The target here is a PEP-utilising enzyme mobile domain-containing protein from a bacterial candidate phylum, and the binder is an antibody Fv. The poses and the binding changes alike come from a structure prediction model's view of the interface, not from the bench.

Target: MQQIKGFAGSQGSVTDIARVLLDINEIGKFEAGNILVTVSTSPQWTPIMRLASAIVTDIGGSLSHAAIVSREFGIPAVVGTKKATKTIKDGQKITVDGSKGIVYLS

Starting antibody, VH then VL: VH: EVQLVESGGGLVQPGGSLRLSCAASGFSISDYSIHWVRQAPGKGLEWVARIRPQSGTTRYADSVKGRFTISADTSKNTAYLQMNSLRAEDTAVYYCAKVDSDGAIPGLAVWGQGTLVTVSS VL: DIQMTQSPSSLSASVGDRVTITCRASQDLGGLDDNPVAWYQQKPGKAPKLLIYWASKLQSGVPSRFSGSGSGTDFTLTISSLQPEDFATYYCQQTGPFTITFGQGTKVEIK

Co-folded model of the target and the binder:
Amino acid sequence: MQQIKGFAGSQGSVTDIARVLLDINEIGKFEAGNILVTVSTSPQWTPIMRLASAIVTDIGGSLSHAAIVSREFGIPAVVGTKKATKTIKDGQKITVDGSKGIVYLS
Amino acid sequence: EVQLVESGGGLVQPGGSLRLSCAASGFSISDYSIHWVRQAPGKGLEWVARIRPQSGTTRYADSVKGRFTISADTSKNTAYLQMNSLRAEDTAVYYCAKVDSDGAIPGLAVWGQGTLVTVSS
Amino acid sequence: DIQMTQSPSSLSASVGDRVTITCRASQDLGGLDDNPVAWYQQKPGKAPKLLIYWASKLQSGVPSRFSGSGSGTDFTLTISSLQPEDFATYYCQQTGPFTITFGQGTKVEIK
Repeated sequence: MQQIKGFAGSQGSVTDIARVLLDINEIGKFEAGNILVTVSTSPQWTPIMRLASAIVTDIGGSLSHAAIVSREFGIPAVVGTKKATKTIKDGQKITVDGSKGIVYLS
Repeated sequence: EVQLVESGGGLVQPGGSLRLSCAASGFSISDYSIHWVRQAPGKGLEWVARIRPQSGTTRYADSVKGRFTISADTSKNTAYLQMNSLRAEDTAVYYCAKVDSDGAIPGLAVWGQGTLVTVSS
Repeated sequence: DIQMTQSPSSLSASVGDRVTITCRASQDLGGLDDNPVAWYQQKPGKAPKLLIYWASKLQSGVPSRFSGSGSGTDFTLTISSLQPEDFATYYCQQTGPFTITFGQGTKVEIK
């Protein structure tokens, strides 16, 4: 089973469909409950993050926007994976373990 | 034309079981979550369950958890709600519904006509 | 889960009136302007019809006399000039990543 390691951003575990969004203008393909996979997040991402079942980012640590907002919303997050956006395919079923800081790809 | 059509409602005794169907046309259910929402006579709307057929993931309201099972058969373009251990408070019109693709993601834009389930001795 | 409380439960109004219905979330829904709140219209014997999504965005085919506003905990549906076809029950709804919660409804009746 392939996995991507990062930092534990927000605890919990969820399995669902990944949406790899590199640009905020791509939000039209996002459905409530999808897992958001992106490079980093900032305040304009907050509405979509509230609909996400989990967050995965390439950059950031425990004090990043993605980690802080994910803890506020009570959703799992794995941050600082370096390569999630390049490794995870859009539409892929993934498991985000925010407690362990691991994303499982199958 | 995008449509959802519910069927399978009827009269059932307490403790009984019933399976509802939600037949979709004009789109593939593989692309969207399908929701069940119910409305007791004279009452408001209550969300019941959701399935995302692409991933097979499901969510349930606390009021039905453990008794109801939502499922989908993508080859038939149909979602189902299996209702077991039915109670009088489950009496309602049951609707299936989905979001729209074009940016209306937090709202249920497409609804069926509903199917009535009556749980009564 | 987040509770959505509507007020009033019912109101009587005349054609041409400005009607305002409010919905309060039990928790701050977050975000700047784009909260995950929707509004529906339902007529007797019919399925609900989506009017507003993202708190303020008008669904395609819905007349412009309908508008939504609000953020955080307080959301409002406004009908600027009530028409005969607008006598119905209205529901607010929030969407989370896992669950959906509806308000209890507001019935708009002819005075």

Numbering runs sequentially along each chain, so it won't match Kabat. H: and L: mark the antibody chains; target residues have no prefix.

In the starting pose, the heavy chain covered the target's loop from F30 to N34 and the neighbouring strand residues D16 and I17. H:R52 was the busiest residue, with salt bridges to D16 and E31. H:S55 and H:T57 hydrogen-bonded to D16, and H:S33 to E31. The light chain sat over P47, R50 and L51 and the loop residues A52 and S53, mostly through nonpolar contacts from L:P36, L:W54, L:P97 and L:F98. So one half of the site is rich in acidic groups, and the other is largely greasy.

Each step below was tried on the best design so far, which I'll call the parent.

### Step 1: H:S33A

This edit is in CDR-H1. H:S33 hydrogen-bonded to E31 twice over, once through its backbone and once through its side chain. Alanine can keep only the first.

The binder carrying H:S33A was predicted to outperform the parent by a wide margin, and it became the new parent.

The backbone bond to E31 stayed, the side-chain bond went, and H:R52 lost its packing on D16. The contact list alone shows only losses, so it doesn't explain the gain. One possible reason is that burying the serine hydroxyl cost more than its bond repaid.

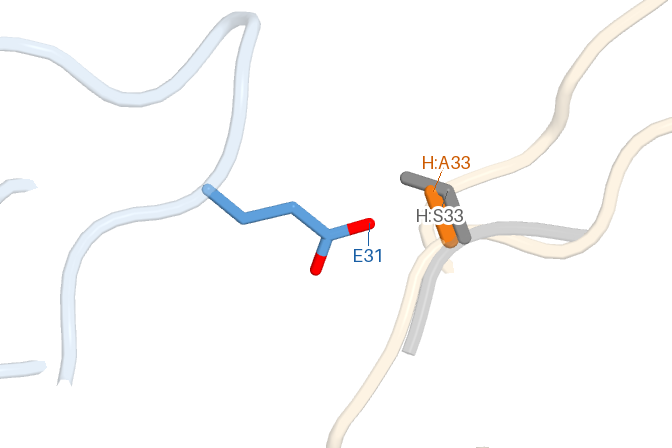
H:S33A beside target residue E31, with the old side chain in gray, the new one in orange and the target in blue. Throughout, dashed lines are the polar contacts of just the one model drawn; a bond that most other predictions lack is treated as absent in the text.

### Step 2: L:T95Y

L:T95 is in CDR-L3, where it made only light contact with A32 and L51. The edit swaps a small side chain for a large aromatic one.

All told, the L:T95Y variant was predicted to bind the target far more weakly. The parent stayed as it was.

The tyrosine packed on L51, and L:P97 came to rest on L51 too. More contact with a leucine didn't help, perhaps because the ring is too bulky for this spot.

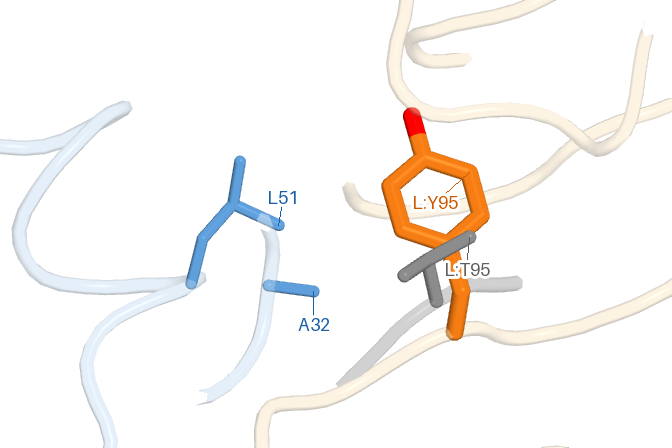
L:T95Y in CDR-L3, with target residues A32 and L51.

### Step 3: L:N35K

L:N35, in CDR-L1, was near R50 but hardly engaged it. The edit puts a long, positively charged side chain there.

Here L:N35K was predicted to keep binding about steady, so it wasn't carried forward.

The lysine had no lasting contact with the target. Since R50 is also positive, there was little for it to pair with nearby, which may be why nothing was gained.

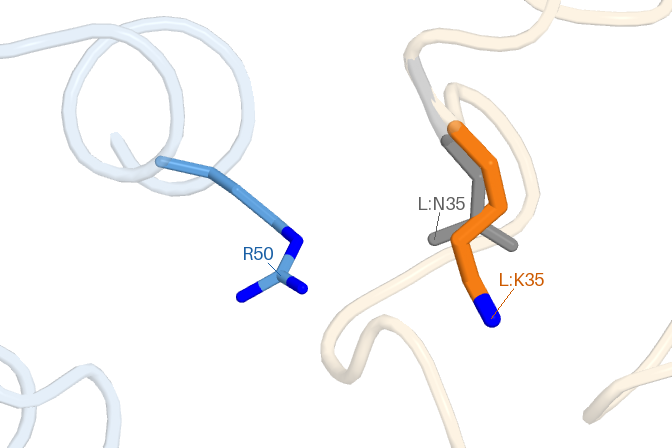
L:N35K in CDR-L1, with target residue R50.

### Step 4: L:L29F

L:L29, also in CDR-L1, held R50 with a hydrogen bond from its backbone. The edit trades one nonpolar side chain for a larger, aromatic one.

What L:L29F was predicted to do to binding was leave it roughly as is. The parent was kept.

The backbone bond to R50 was still there with phenylalanine. That likely accounts for the flat result: the contact that counted didn't depend on the side chain.

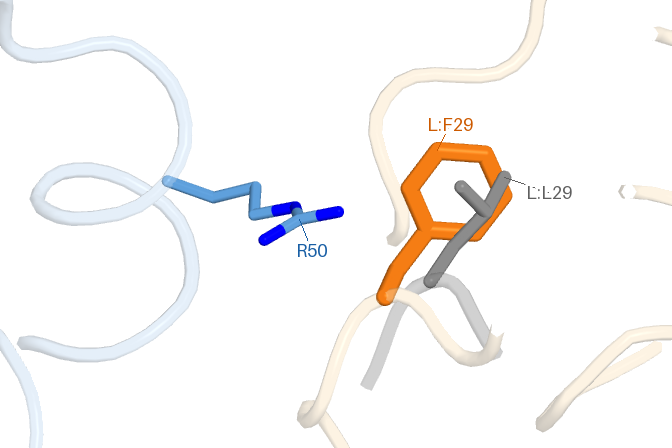
L:L29F in CDR-L1, with target residue R50.

### Step 5: H:G103K

H:G103 is in CDR-H3. With no side chain, it only brushed G28 and F30. The edit adds a long, positive side chain close to both acidic and basic target residues.

Binding to the target, given H:G103K, was predicted to rise by a plain margin. The edit was carried forward, joining H:S33A in the parent.

The lysine packed against K29 and E31, though it also ended up near R19, another positive charge. The likely benefit is its attraction to the acidic E31, which would have to outweigh the repulsion from its basic neighbours.

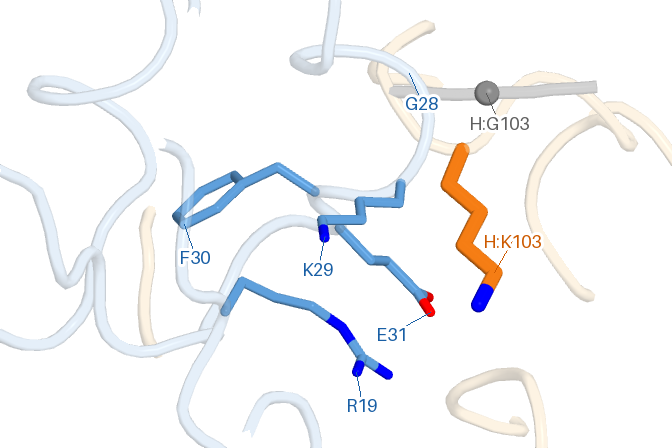
H:G103K in CDR-H3, with target residues R19, G28, K29, F30 and E31.

### Step 6: L:T99S

L:T99 is at the far end of CDR-L3 and had no steady contact with the target. The edit removes a methyl group and keeps the hydroxyl.

The binder carrying L:T99S was predicted to match the parent, near enough, and the parent didn't change.

Serine made no steady contact either. A small, conservative swap away from the target would be expected to do little.

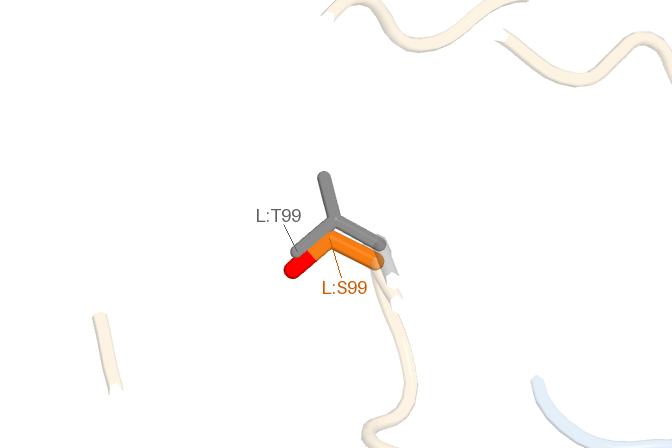
L:T99S in CDR-L3, where no target residue is close enough to be drawn.

### Step 7: H:R52Y

H:R52, in CDR-H2, formed salt bridges with D16 and E31, packed on I17, and hydrogen-bonded through its side chain to the backbone of A32. The edit removes the charge and brings in an aromatic ring with a hydroxyl.

All told, the H:R52Y variant was predicted to bind the target about as well as before. Arginine stayed in the parent.

Tyrosine lost both salt bridges but kept the A32 bond and the I17 packing, and added a hydrogen bond to N34 and packing on E31. Nearby, H:R59 gained a bond to the backbone of T15, while H:Q54 and H:S55 lost bonds to G91 and K93. The new contacts probably made up for the lost charge pairs.

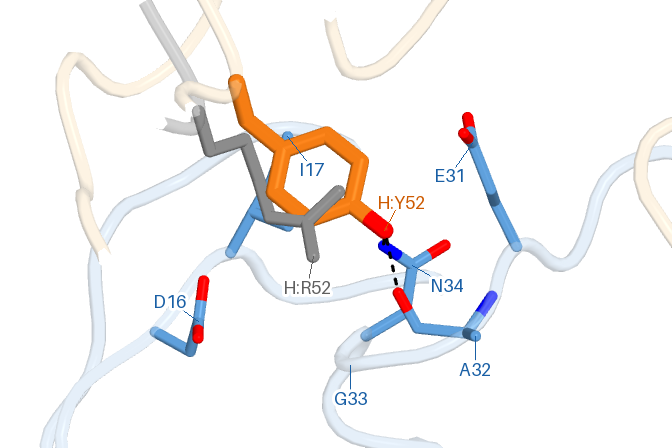
H:R52Y in CDR-H2, with target residues D16, I17, E31, A32, G33 and N34.

### Step 8: L:L32D + L:N35S

Both positions are in CDR-L1, and both old residues were only loosely near R50. One edit replaces a nonpolar side chain with an acidic one; the other shortens a polar one.

Here L:L32D + L:N35S was predicted to raise binding plainly, and both edits went into the parent.

Neither new residue held a steady contact with the target, so the contacts don't explain the gain. Nor can it be split between the two edits. Lysine at L:35 had been neutral, but that says little about serine.

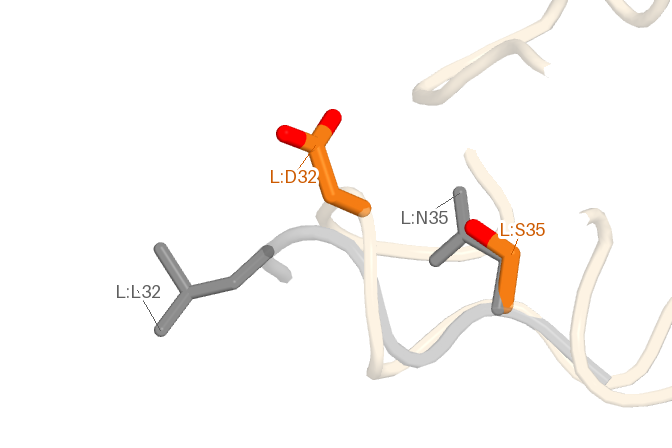
L:L32D and L:N35S, with the old binder laid onto the new pose and no target residue close enough to be drawn.

### Step 9: L:P97S

L:P97, in CDR-L3, packed on A52 and S53. The edit puts a smaller, polar side chain in its place.

What L:P97S was predicted to do to binding was weaken it severely. Proline stayed.

Serine's side chain hydrogen-bonded to the backbone of R50, L51 and A52, so it wasn't short of contacts. The likely problem is the loss of proline's nonpolar surface, which those bonds didn't replace.

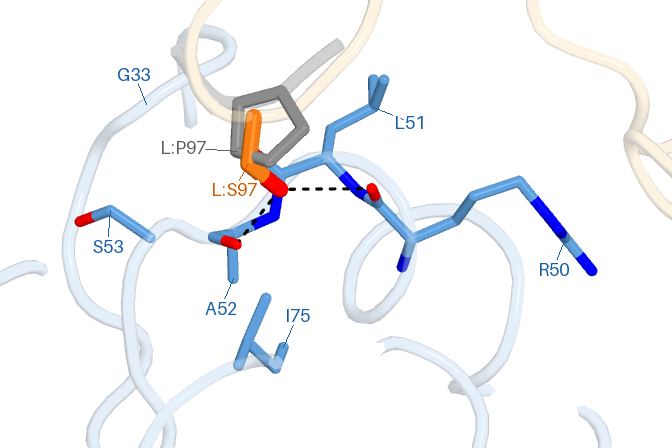
L:P97S in CDR-L3, with target residues G33, R50, L51, A52, S53 and I75.

### Step 10: H:S55A

H:S55, in CDR-H2, hydrogen-bonded to D16 through its side chain and to K93 through its backbone, and packed on D16, I17 and K93. Alanine removes the hydroxyl.

Binding to the target, given H:S55A, was predicted to stay about level, and the parent stood.

The D16 bond went, but the backbone bond to K93 and the packing on I17 and K93 remained, and H:T57 picked up packing on T15. What survived was probably enough to cover the missing bond.

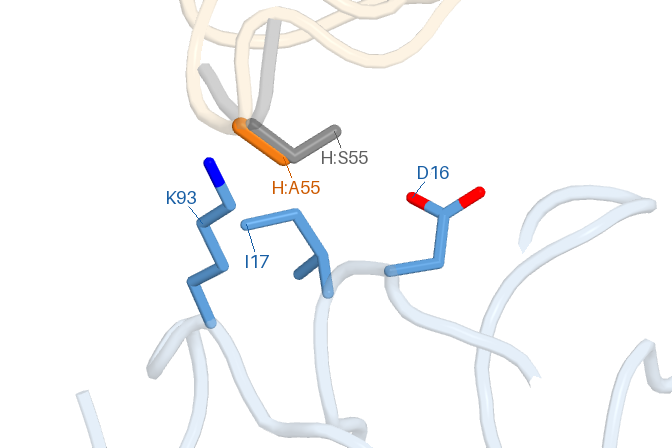
H:S55A in CDR-H2, with target residues D16, I17 and K93.

### Step 11: L:P97I

This edit returns to L:P97 and its packing on A52 and S53. Isoleucine is also nonpolar, but it is larger and lacks proline's ring.

The binder carrying L:P97I was predicted to underperform the parent by a wide margin, so proline was kept.

The model couldn't place isoleucine reliably, so there are no new contacts to read. Being nonpolar evidently wasn't enough here; proline's particular shape may matter as well.

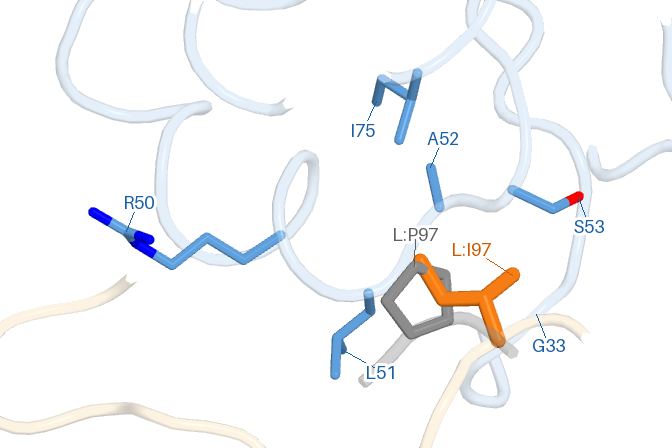
L:P97I in CDR-L3, with target residues G33, R50, L51, A52, S53 and I75.

### Step 12: H:S55I

Here H:S55, with its bonds to D16 and K93, is swapped for a bulky nonpolar residue.

All told, the H:S55I variant was predicted to bind the target no differently, or nearly so. Serine stayed in the parent.

Isoleucine packed on D16, I17 and K93 but lost both hydrogen bonds, and H:T57 lost its contacts with D16. H:R52 gained packing on G33. Extra nonpolar contact, notably with I17, may have offset the lost bonds.

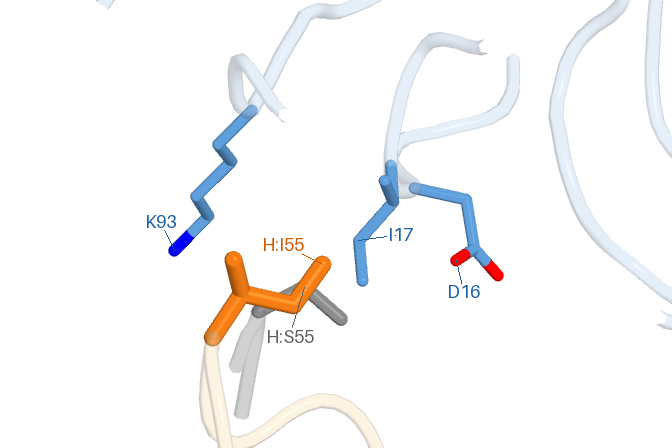
H:S55I in CDR-H2, with target residues D16, I17 and K93.

### Step 13: H:A33K

H:A33, which came in at step 1, held E31 through its backbone. The edit places a long, positive side chain beside that acidic residue.

Here H:A33K was predicted to lower binding sharply, and alanine was kept.

The lysine's side chain bonded to the backbone of A32, but the backbone bond to E31 was gone. H:Q54 lost its bond to G91, and H:S55 its contacts with D16. The side chain is probably too big for this position, and the charge didn't rescue it.

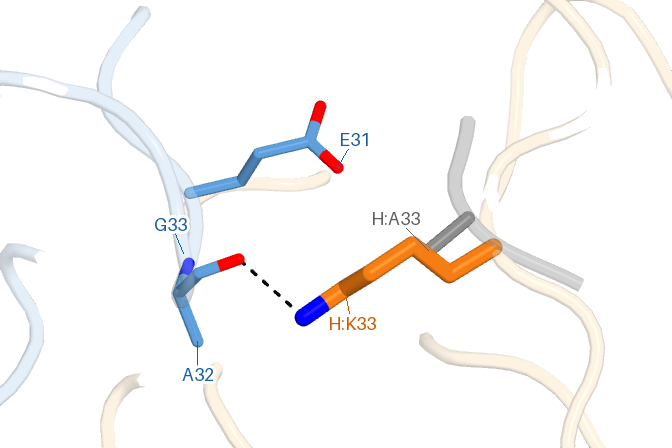
H:A33K in CDR-H1, with target residues E31, A32 and G33.

### Step 14: H:D102E + L:P97F

H:D102, in CDR-H3, only grazed G28, while L:P97 packed on A52 and S53. The first edit lengthens an acidic side chain; the second brings in a large aromatic one.

What H:D102E + L:P97F was predicted to do to binding was weaken it by a large amount. Neither edit was kept.

Neither new residue settled into a dependable position, so the contacts offer no reason. The drop can't be assigned to one edit, though L:P97 had already tolerated two other replacements badly.

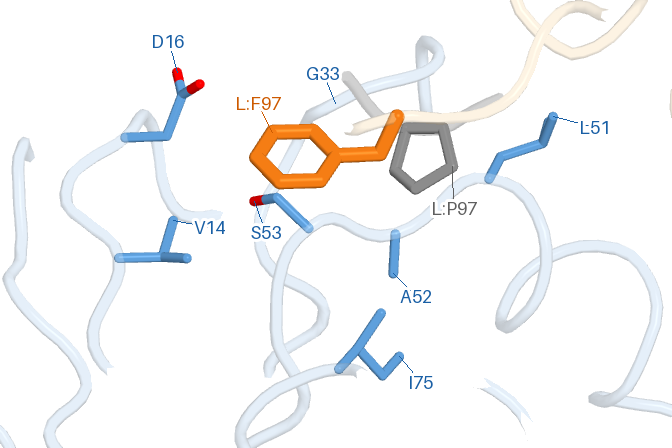
L:P97F in CDR-L3, with target residues V14, D16, G33, L51, A52, S53 and I75.

### Step 15: H:D102P

H:D102 comes up alone this time, still just grazing G28. Proline removes the negative charge and stiffens the backbone.

Binding to the target, given H:D102P, was predicted to drop steeply, and aspartate stayed.

Proline itself only skimmed G28 and K29. Further away, H:S55 lost its contacts with D16, and H:K103 was no longer near R19. A stiffer loop may have shifted its surroundings, though that is a guess.

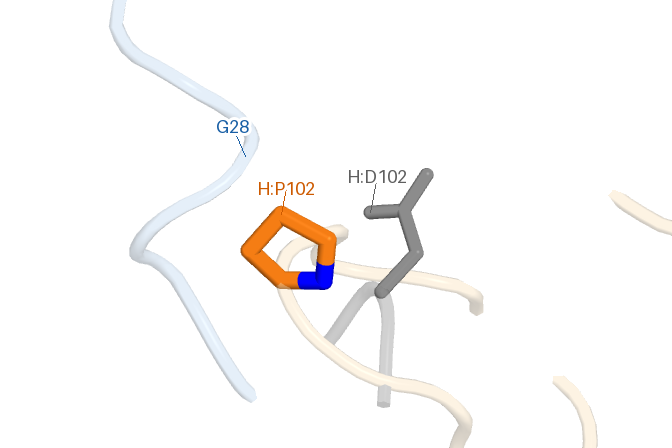
H:D102P in CDR-H3, with target residue G28.

### Step 16: H:A33Y + L:G96A

H:A33 held E31 through its backbone, and L:G96, in CDR-L3, lay loosely by A32. The edits add a large aromatic side chain and a single methyl group.

The binder carrying H:A33Y + L:G96A was predicted to fall far short of the parent, which was kept.

The tyrosine made many contacts, including hydrogen bonds to D16 and N34, and L:A96 changed little. But H:R52 lost its salt bridge with D16 and its bond to A32, and H:S55 lost its bond to D16. The bulky ring may have displaced better partners, but the two edits weren't tested apart.

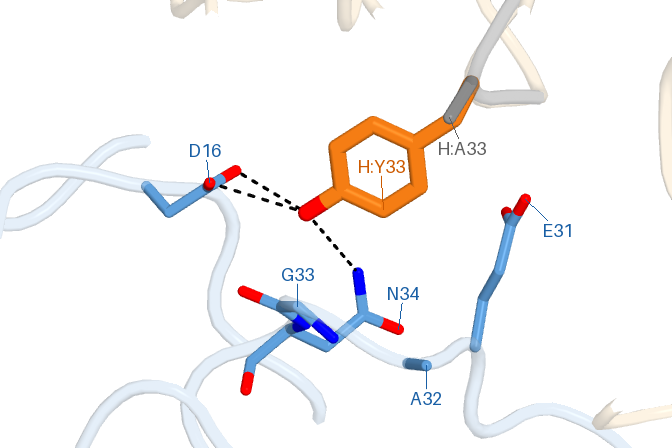
H:A33Y in CDR-H1, with target residues D16, E31, A32, G33 and N34.

### Step 17: H:R50K + H:S55P

Both positions are in CDR-H2. H:R50 formed a salt bridge with D16, and H:S55 bonded to D16 and K93. The first edit keeps the positive charge; the second brings in proline.

All told, the H:R50K + H:S55P variant was predicted to bind the target more weakly, by a plain margin. The parent stood.

The lysine lost the D16 salt bridge and only skimmed A32 and G33. Proline kept the packing but neither hydrogen bond. Alanine and isoleucine at H:55 had also lost the D16 bond at no clear cost, so the missing salt bridge is a reasonable suspect, but the pair doesn't prove it.

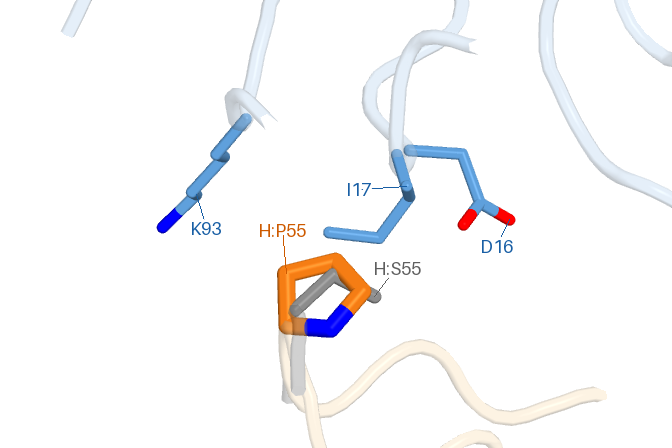
H:S55P in CDR-H2, with target residues D16, I17 and K93.

### Where the design ended up

The best design is the parent from step 8, carrying H:S33A, H:G103K, L:L32D and L:N35S. It was predicted to bind far better than the starting antibody.

Final antibody, VH then VL: VH: EVQLVESGGGLVQPGGSLRLSCAASGFSISDYAIHWVRQAPGKGLEWVARIRPQSGTTRYADSVKGRFTISADTSKNTAYLQMNSLRAEDTAVYYCAKVDSDKAIPGLAVWGQGTLVTVSS VL: DIQMTQSPSSLSASVGDRVTITCRASQDLGGDDDSPVAWYQQKPGKAPKLLIYWASKLQSGVPSRFSGSGSGTDFTLTISSLQPEDFATYYCQQTGPFTITFGQGTKVEIK

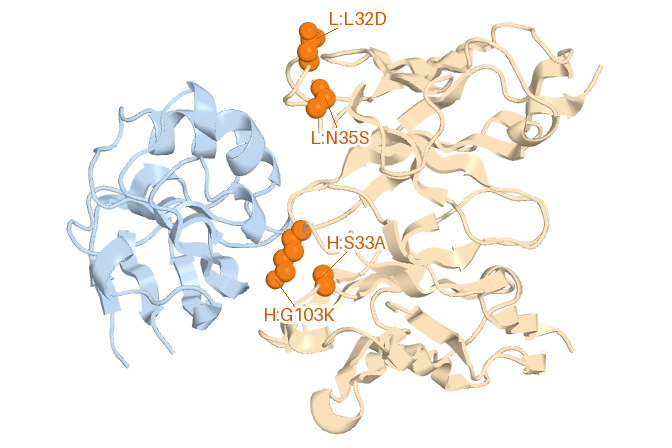
The whole final complex, with the target in pale blue, the binder in pale orange and the side chains that differ from the start as orange spheres.

### What this target wants from a binder

On the heavy chain, the predictions favor positive charge facing D16 and E31. H:R50 and H:R52 supply it, and H:K103 adds more near E31. H:R52 isn't irreplaceable, since tyrosine held level; for H:R50, the only evidence is a paired edit.

H:33 wants something small and nonpolar. Alanine beat serine, lysine was far worse, and tyrosine was far worse in a pair. H:55 is forgiving: alanine and isoleucine both held level, and proline was never tested alone. H:D102 is best left alone, even though it hardly touches the target. Proline there was costly, and glutamate was tried only alongside L:P97F.

On the light chain, keep L:P97 against A52 and S53. Serine and isoleucine each cost a lot, and phenylalanine did no better in its pair. Keep L:T95 small, since tyrosine was a heavy loss. L:L29 and L:T99 accepted their single swaps quietly. L:D32 and L:S35 helped together, for reasons the contacts don't show.

The broader lesson is that counting contacts can mislead. Several edits gained hydrogen bonds or packing and were still predicted to bind much worse, so check what a new side chain displaces as well as what it touches.